Designing a nanobody against RimM

How can a binder bury greasy side chains while satisfying the charged and polar groups around them? That is the problem at this site on RimM, a 16S rRNA processing protein from Bacillota, where helices and neighbouring strands mix leucine and methionine with lysine, glutamate and glutamine. All structures here are modelled, and every verdict on binding is computed from them, not measured.

The target sequence: MDKITIIRRIKVKAIVTERLKQELVQQIQEGIKKMEMELSFLEQRNKKALTELTLKASPQVQAVREQFEWEKKKREEGKATLLEQLKKINVLEEGQEVLQGEVEGPVEIKLGDSWDGVLDKEIVIKDGVVVNIR

The starting nanobody: QVQLQESGGGLVQAGGSLRLSCAVSGITLSDYAMYWYRQAPGKQRELVAIILLYDYTIYADSAKGRFTISRDNTKNTVYLQMDNLKPEDTAVYYCNAFRRSASYWGQGTQVTVSS

Computed backbone of the complex, before any changes:
């Protein structure tokens, strides 16, 4: 017996390209829209609640206002964090490899194989196409 | 049917650590932006961390340097490693999968940090 097959987790890496950067930009833009919708919903609810408390002359009006300003601030900080990331994506170095994930599959081991080559096997993709198996 | 199930919460002393898990079924995890949010008592949910395509990570200021988001696509699971926990971190933690207006939420896991 001069060969055996084992099951390994194989890393999948993606080459940084303009298309990859645009996919990240799209996800961030979707996240910004998500934050804007959440903020708008919170602002409508908070306005209704504060109006009701003010009409009742509630002693809690100021504390509730401060809580709502905190919530608004946190959502705005989340949105600002995402906007800042758009700039960082533009400076990702094209051609470098980034980990995309792993797949699990059979790997054949034969006499003479490099053990590190078996353990460190990788699949490299570029814009959806396998361009290297190493 | 899409399901997100958080686990790993509990009671921990200030300065301690917890690792949260979000097991996902019904979607391919690598296709989605994955979010962790938290909701403290009496407050609305706030962003904690995001992991995007290609494991690109983004952190809210409150989480930077203490929390780490990661995922294992072979187990379809997202993680939040929380270190140096403070009483202010006490909240229900939610995972959320988001793509193209589709949004899926878990039920949350309670984290309580005592002084």
């Amino acid at each position: 017996m001069d060969k055996i097959t084992i099951i390994r987790r194989i890393k999948v890496k993606a080459i940084v390209t303009e298309r990859l950067k645009q996919e990240l930009v799209q996800q961030i833009q979707e996240g910004i829209k998500k934050m804007e919708m959440e903020l708008s919903f919170l602002e409508q609810r908070n306005k209704k609640a504060l109006t009701e408390l003010t009409l009742k002359a509630s002693p809690q009006v100021q504390a509730v206002r401060e809580q709502f300003e905190w919530e608004k601030k946190k959502r705005e900080e989340g949105k600002a964090t995402l906007l800042e990331q758009l700039k960082k994506i533009n400076v990702l170095e094209e051609g470098q490899e980034v980990l995309q994930g792993e797949v699990e599959g059979p790997v054949e081991i034969k006499l003479g194989d490099s053990w590190d080559g078996v353990l460190d096997k990788e699949i490299v993709i570029k814009d959806g196409v396998v361009v290297n198996i190493r | 049917q899409v399901q997100l199930q958080e686990s790993g919460g509990g009671l921990v002393q200030a300065g301690g650590s917890l690792r949260l898990s979000c097991a996902v079924s019904g979607i391919t995890l690598s296709d989605y932006a994955m979010y962790w949010y938290r909701q403290a008592p009496g407050k609305q949910r706030e962003l904690v961390a995001i992991i995007l395509l290609y494991d690109y990570t983004i952190y809210a200021d409150s989480a930077k340097g203490r929390f780490t988001i990661s995922r294992d696509n072979t187990k379809n699971t997202v993680y939040l490693q929380m270190d140096n926990l403070k009483p202010e971190d006490t909240a229900v933690y939610y995972c959320n999968a988001f793509r193209r207006s589709a949004s899926y939420w878990g039920q949350g896991t309670q984290v309580t940090v005592s002084s």

Numbering runs sequentially along each chain, not by an antibody scheme. Each mutant is compared with its parent, the best nanobody so far, and its replacements carry forward only if it becomes the new parent.

Binder R99, in CDR3, only grazes target E30. What does R99L do?

Result: Predicted binding is unchanged. Leucine also just brushes E30, suggesting that the charge here contributes little.

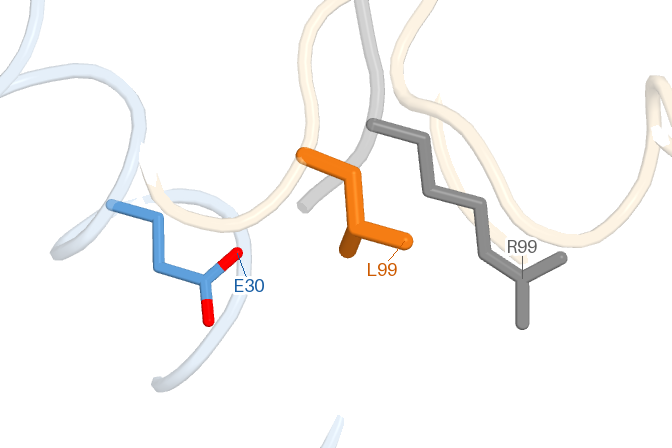
R99L near target E30, with the old side chain gray, the new one orange and target residues blue. Throughout, dashed lines are the polar contacts of just the one model drawn; the text follows the consensus of the predictions, so the two can differ.

Binder L52, in CDR2, rests against target Q27 and I28. How does L52G fare?

Result: The mutant underperforms badly in silico. Glycine hardly reaches Q27 and loses I28, probably leaving a gap against the helix.

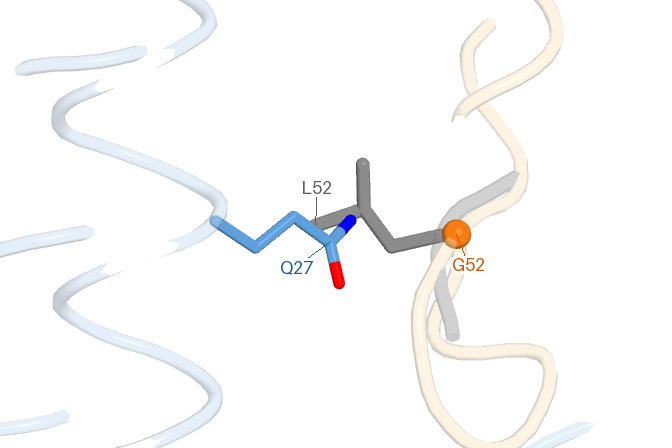
L52G beside target Q27, with the parent laid onto the new pose.

Binder L52 covers target Q27 and I28, while binder Y59 skims target T81. What follows from L52E with Y59S?

Result: Predicted binding is greatly reduced. E52 still meets I28, S59 has no steady partner, and the nanobody shifts, losing hydrogen bonds to target E23 and Q27. A charge beside a nonpolar side chain may be costly, though neither replacement is isolated.

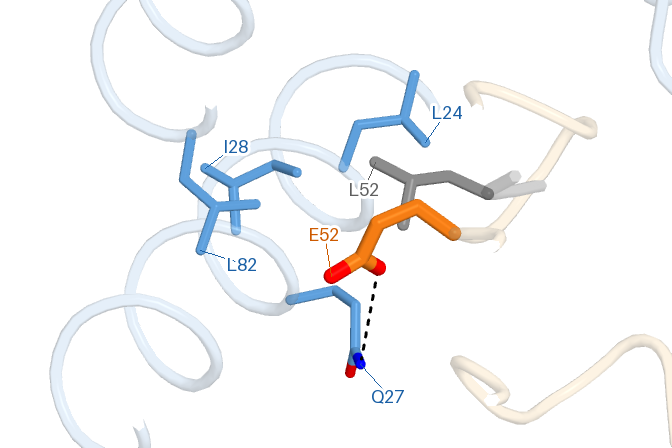
L52E among target L24, Q27, I28 and L82.

Binder Y35, in CDR1, lies against target K34. Binder Y54, in CDR2, contacts target A14, L20, L24 and Q100 and hydrogen-bonds to E23. What do Y35H and Y54L do together?

Result: The pair is predicted to be strongly deleterious. No reliable binding arrangement emerges, so contacts cannot apportion the blame.

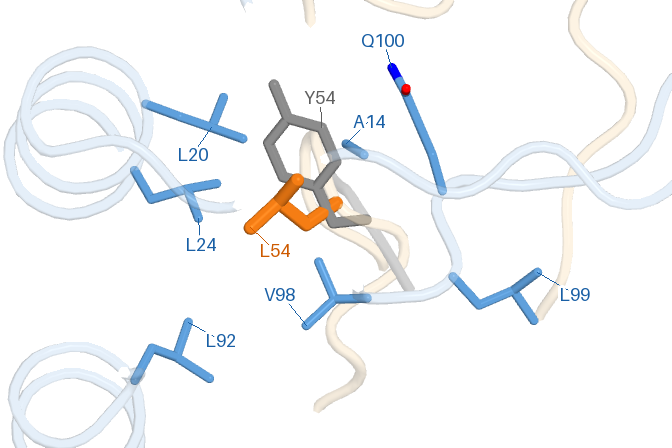
Y54L near target A14, L20, L24 and Q100.

With binder Y35 lying against target K34, what is the effect of Y35Q alone?

Result: Predicted binding is reduced. Glutamine makes no lasting contact, and binder Y37 loses its hydrogen bond to K34. The tyrosine ring may help hold the flexible lysine in place.

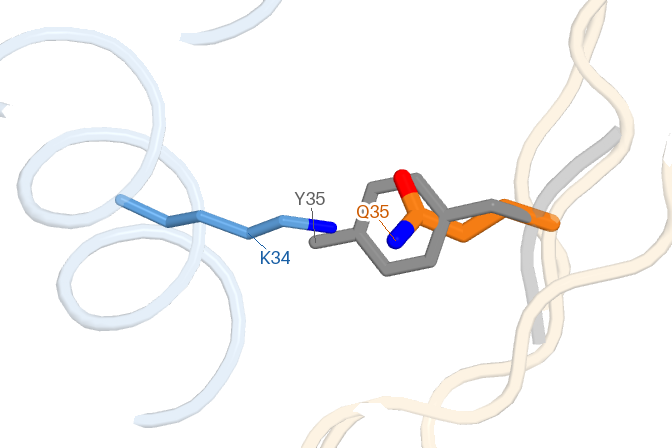
Y35Q beside target K34, with the parent laid onto the new pose.

Binder L53, in CDR2, touches target E23 and Q27, and its backbone hydrogen-bonds to Q27. What happens with L53S?

Result: Predicted binding is improved, and this mutant becomes the parent. Serine keeps the backbone bond and adds hydrogen bonds to E23 and Q27. A hydroxyl seems to suit these polar neighbours better than a hydrocarbon does.

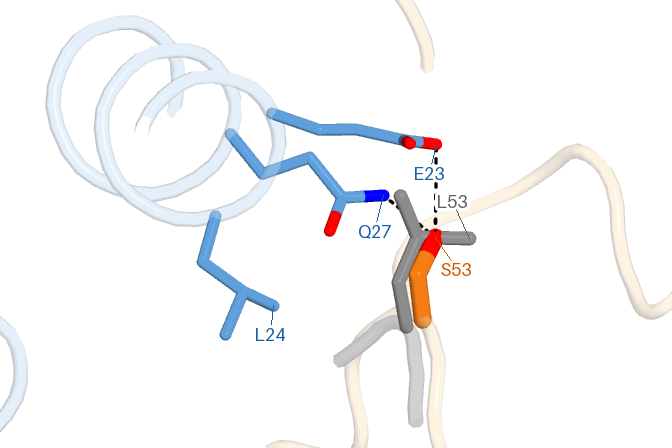
L53S with target E23, L24 and Q27.

Binder I50, in CDR2, sits against target L82. How does I50F compare?

Result: It is predicted to destabilize the complex severely. The model finds no convincing placement, so crowding by the larger ring is only a guess.

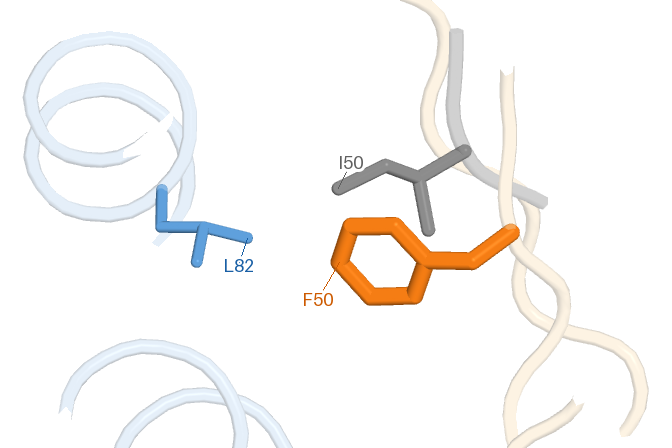
I50F beside target L82.

Binder Y54 contacts target A14, L20, L24 and Q100 and hydrogen-bonds to E23, while binder D55 brushes target L99 and Q100. What comes of Y54S with D55N?

Result: The mutant outperforms its parent in silico, and both replacements carry forward. S54 hydrogen-bonds to target Q27 and, through its backbone, to Q100; N55 only skims target Q100 and G101. The new bonds or the removal of a charge could explain the gain. Either way, the ring at 54 appears dispensable.

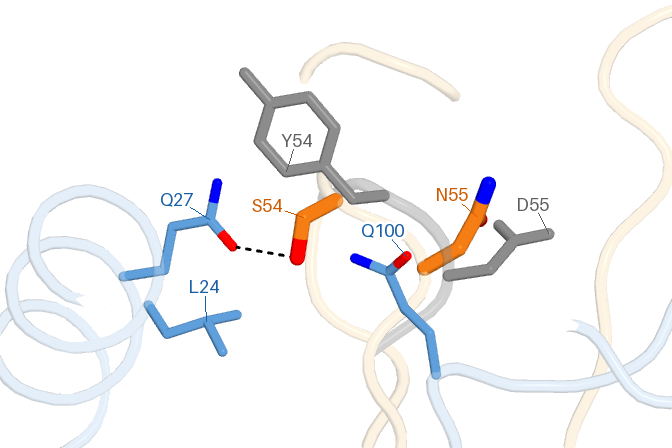
Y54S and D55N near target L24, Q27 and Q100, with the parent laid onto the new pose.

Binder Y56, in CDR2, nestles against target L24, I89 and Q100 and hydrogen-bonds to Q85. Binder S103, in CDR3, grazes target K34. What about Y56L with S103R?

Result: Predicted binding is sharply reduced, and the docking becomes uncertain. Losing the ring, bringing a positive charge near K34, or both might be responsible.

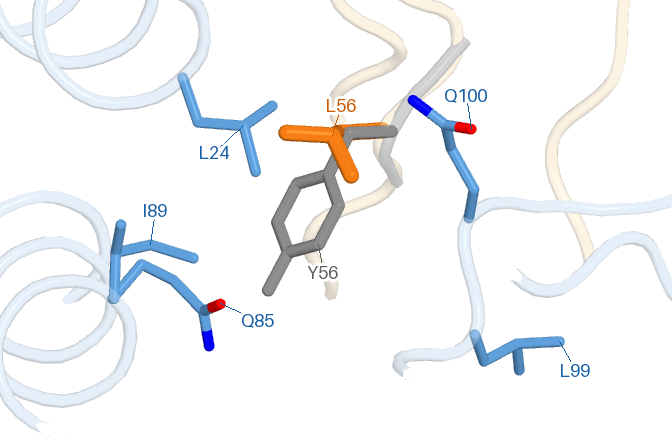
Y56L laid onto the parent's pose, near target L24, Q85, I89 and Q100.

Binder Y56 touches target L24, I89 and Q100 and shares target Q85 with binder I58. How do Y56W and I58L perform?

Result: Together they are predicted to be neutral, so the parent stays. W56 contacts target L24, V98 and Q100 without the Q85 hydrogen bond, and L58 still meets Q85. Keeping an aromatic ring and a branched hydrocarbon apparently preserves enough packing.

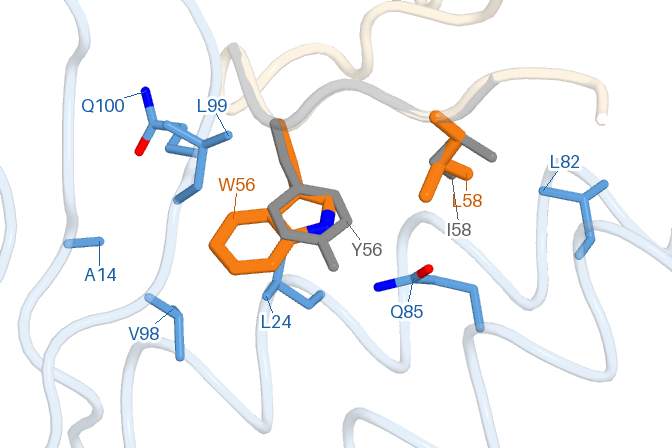
Y56W and I58L among target L24, Q85, V98 and Q100.

Binder Y56 and I58 again start with those contacts, both meeting target Q85. What do Y56N and I58G do?

Result: This mutant underperforms by a wide margin in silico, with no trustworthy bound structure. Shrinking both side chains plausibly removes too much nonpolar surface.

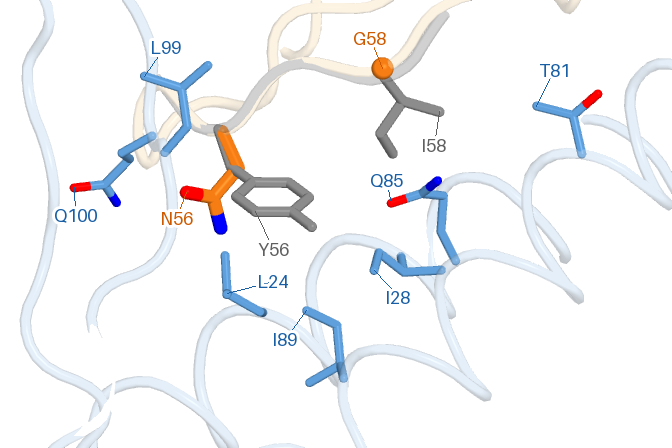
Y56N and I58G laid onto the parent's pose, near target L24, I28, Q85 and Q100.

Binder Y56 spans target L24, Q85, I89 and Q100. What does Y56N do by itself?

Result: It is predicted to be highly deleterious. Asparagine retains only L24, and binder T57 loses its backbone pairing with Q100. A large side chain at 56 probably fills the space between helix and strand and steadies the adjacent backbone.

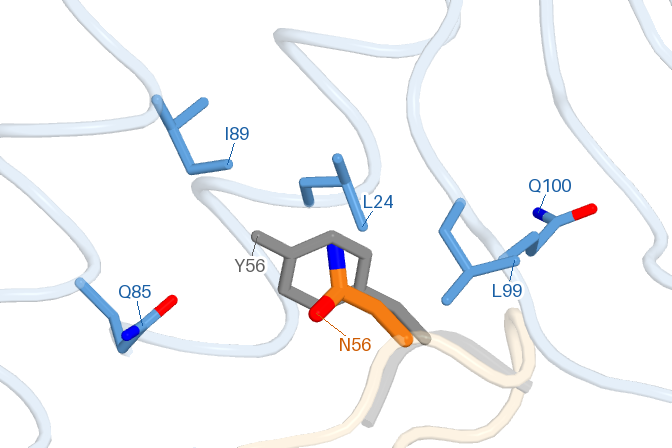
Y56N among target L24, Q85, I89 and Q100.

Binder Y56 lays its ring against target L24, I89 and Q100 and hydrogen-bonds to Q85. What happens when Y56F removes its hydroxyl?

Result: The replacement is predicted to stabilize the complex, giving a new parent. F56 contacts target A14, L20, L24, V98 and Q100, and binder T57 gains a hydrogen bond to the Q100 backbone. With no hydroxyl to satisfy, the ring seems free to settle into a greasier pocket.

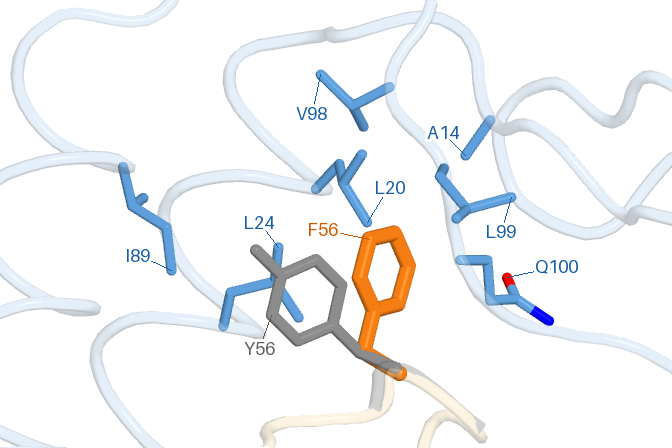
Y56F among target A14, L20, L24, V98 and Q100.

Binder F98, in CDR3, lies across target E30 and K34. How does F98L fare?

Result: Predicted binding is reduced. Leucine keeps K34 but loses E30, and binder Y35 and Y37 both lose their hold on K34. The ring may organize this whole cluster.

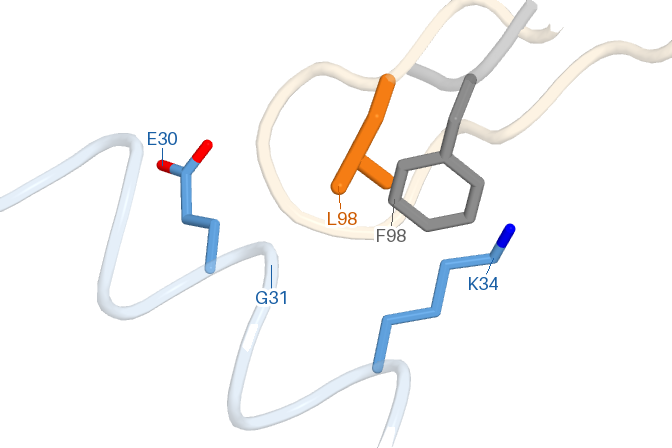
F98L beside target E30, G31 and K34.

Binder I58 presses against target I28 and Q85. What is the effect of I58S?

Result: A large destabilization of the complex is predicted. Serine hydrogen-bonds to Q85 but leaves I28; the nanobody shifts, and binder L47 loses target G78 and T81. The new bond apparently cannot replace hydrophobic bulk.

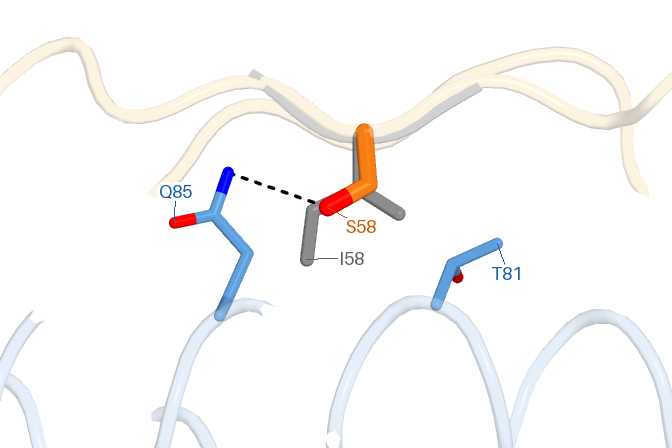
I58S near target T81 and Q85, with the parent laid onto the new pose.

Binder R100, in CDR3, hydrogen-bonds through its backbone to target E30. What does R100N change?

Result: It is predicted to be neutral and is not kept. Asparagine makes the same backbone bond, which likely explains why the side chain matters little.

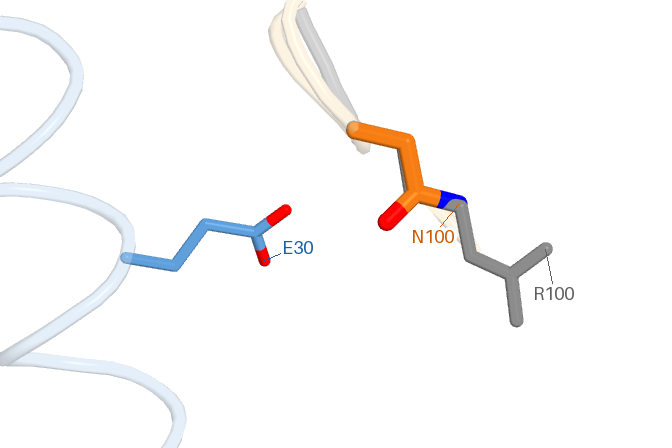
R100N beside target E30.

Binder Y35 covers target K34 and M35, and binder N96, in CDR3, hydrogen-bonds to K34. What follows from Y35H with N96D?

Result: Predicted binding is much reduced. D96 forms a salt bridge with K34, while H35 touches K34 but not M35. Lost packing or the cost of burying a carboxylate may outweigh the charge pairing; the two cannot be separated here.

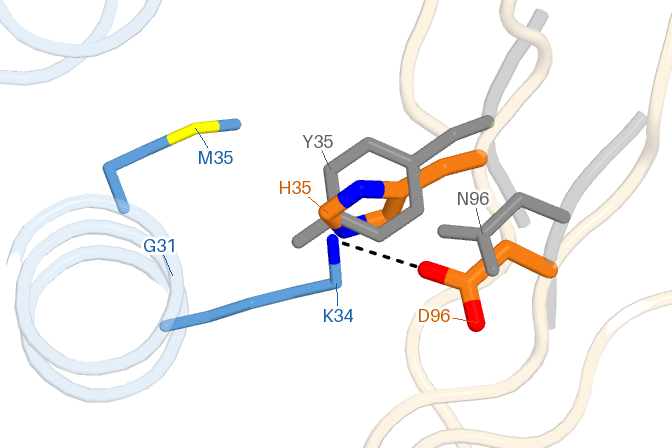
Y35H and N96D near target G31, K34 and M35.

Binder I50 still rests on target L82, but positions 54 to 56 of its loop have changed. What does I50F do in this parent?

Result: It underperforms in silico. This time the ring is placed against L82, but binder L47 loses target T81. The extra bulk may disturb neighbouring packing, consistent with the setback in both parents.

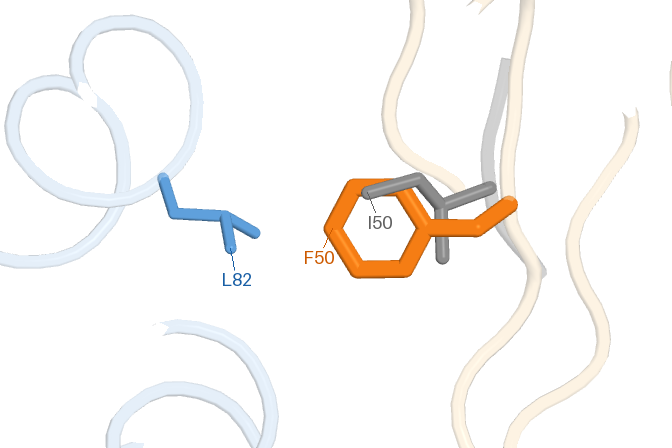
I50F beside target L82.

The best design overall carries L53S, Y54S, D55N and Y56F. Its predicted binding is greatly improved over the start, and its interface is modelled with confidence.

Its sequence: QVQLQESGGGLVQAGGSLRLSCAVSGITLSDYAMYWYRQAPGKQRELVAIILSSNFTIYADSAKGRFTISRDNTKNTVYLQMDNLKPEDTAVYYCNAFRRSASYWGQGTQVTVSS

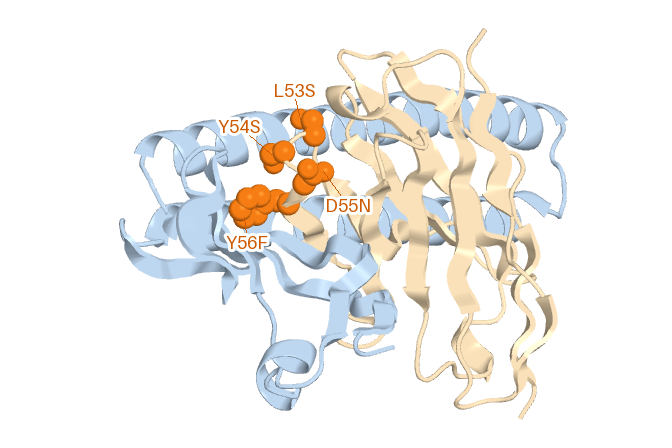
The final complex, with the target pale blue, the binder pale orange and the changed side chains as orange spheres.

The predictions favor a CDR2 that matches two kinds of surface. On the nonpolar side, they favor phenylalanine at binder 56 for the pocket of target A14, L20, L24 and V98, with branched hydrocarbons at binder 50, 52 and 58 against the helices. On the polar side, they favor small hydrogen-bonding residues at binder 53 and 54 facing target Q27, although S54 is tested only alongside N55. Binder T57 ties the loop to the backbone of target Q100.

Around target K34, the predictions favor keeping the rings of binder Y35 and F98, with Y37 and N96 supplying hydrogen bonds. Binder 99 and 100 tolerate the replacements tried. The changes to avoid, by these predictions, are enlarging binder 50, shrinking 35 or 98, and stripping hydrophobic bulk from 52, 56 or 58, even where a new hydrogen bond forms in exchange.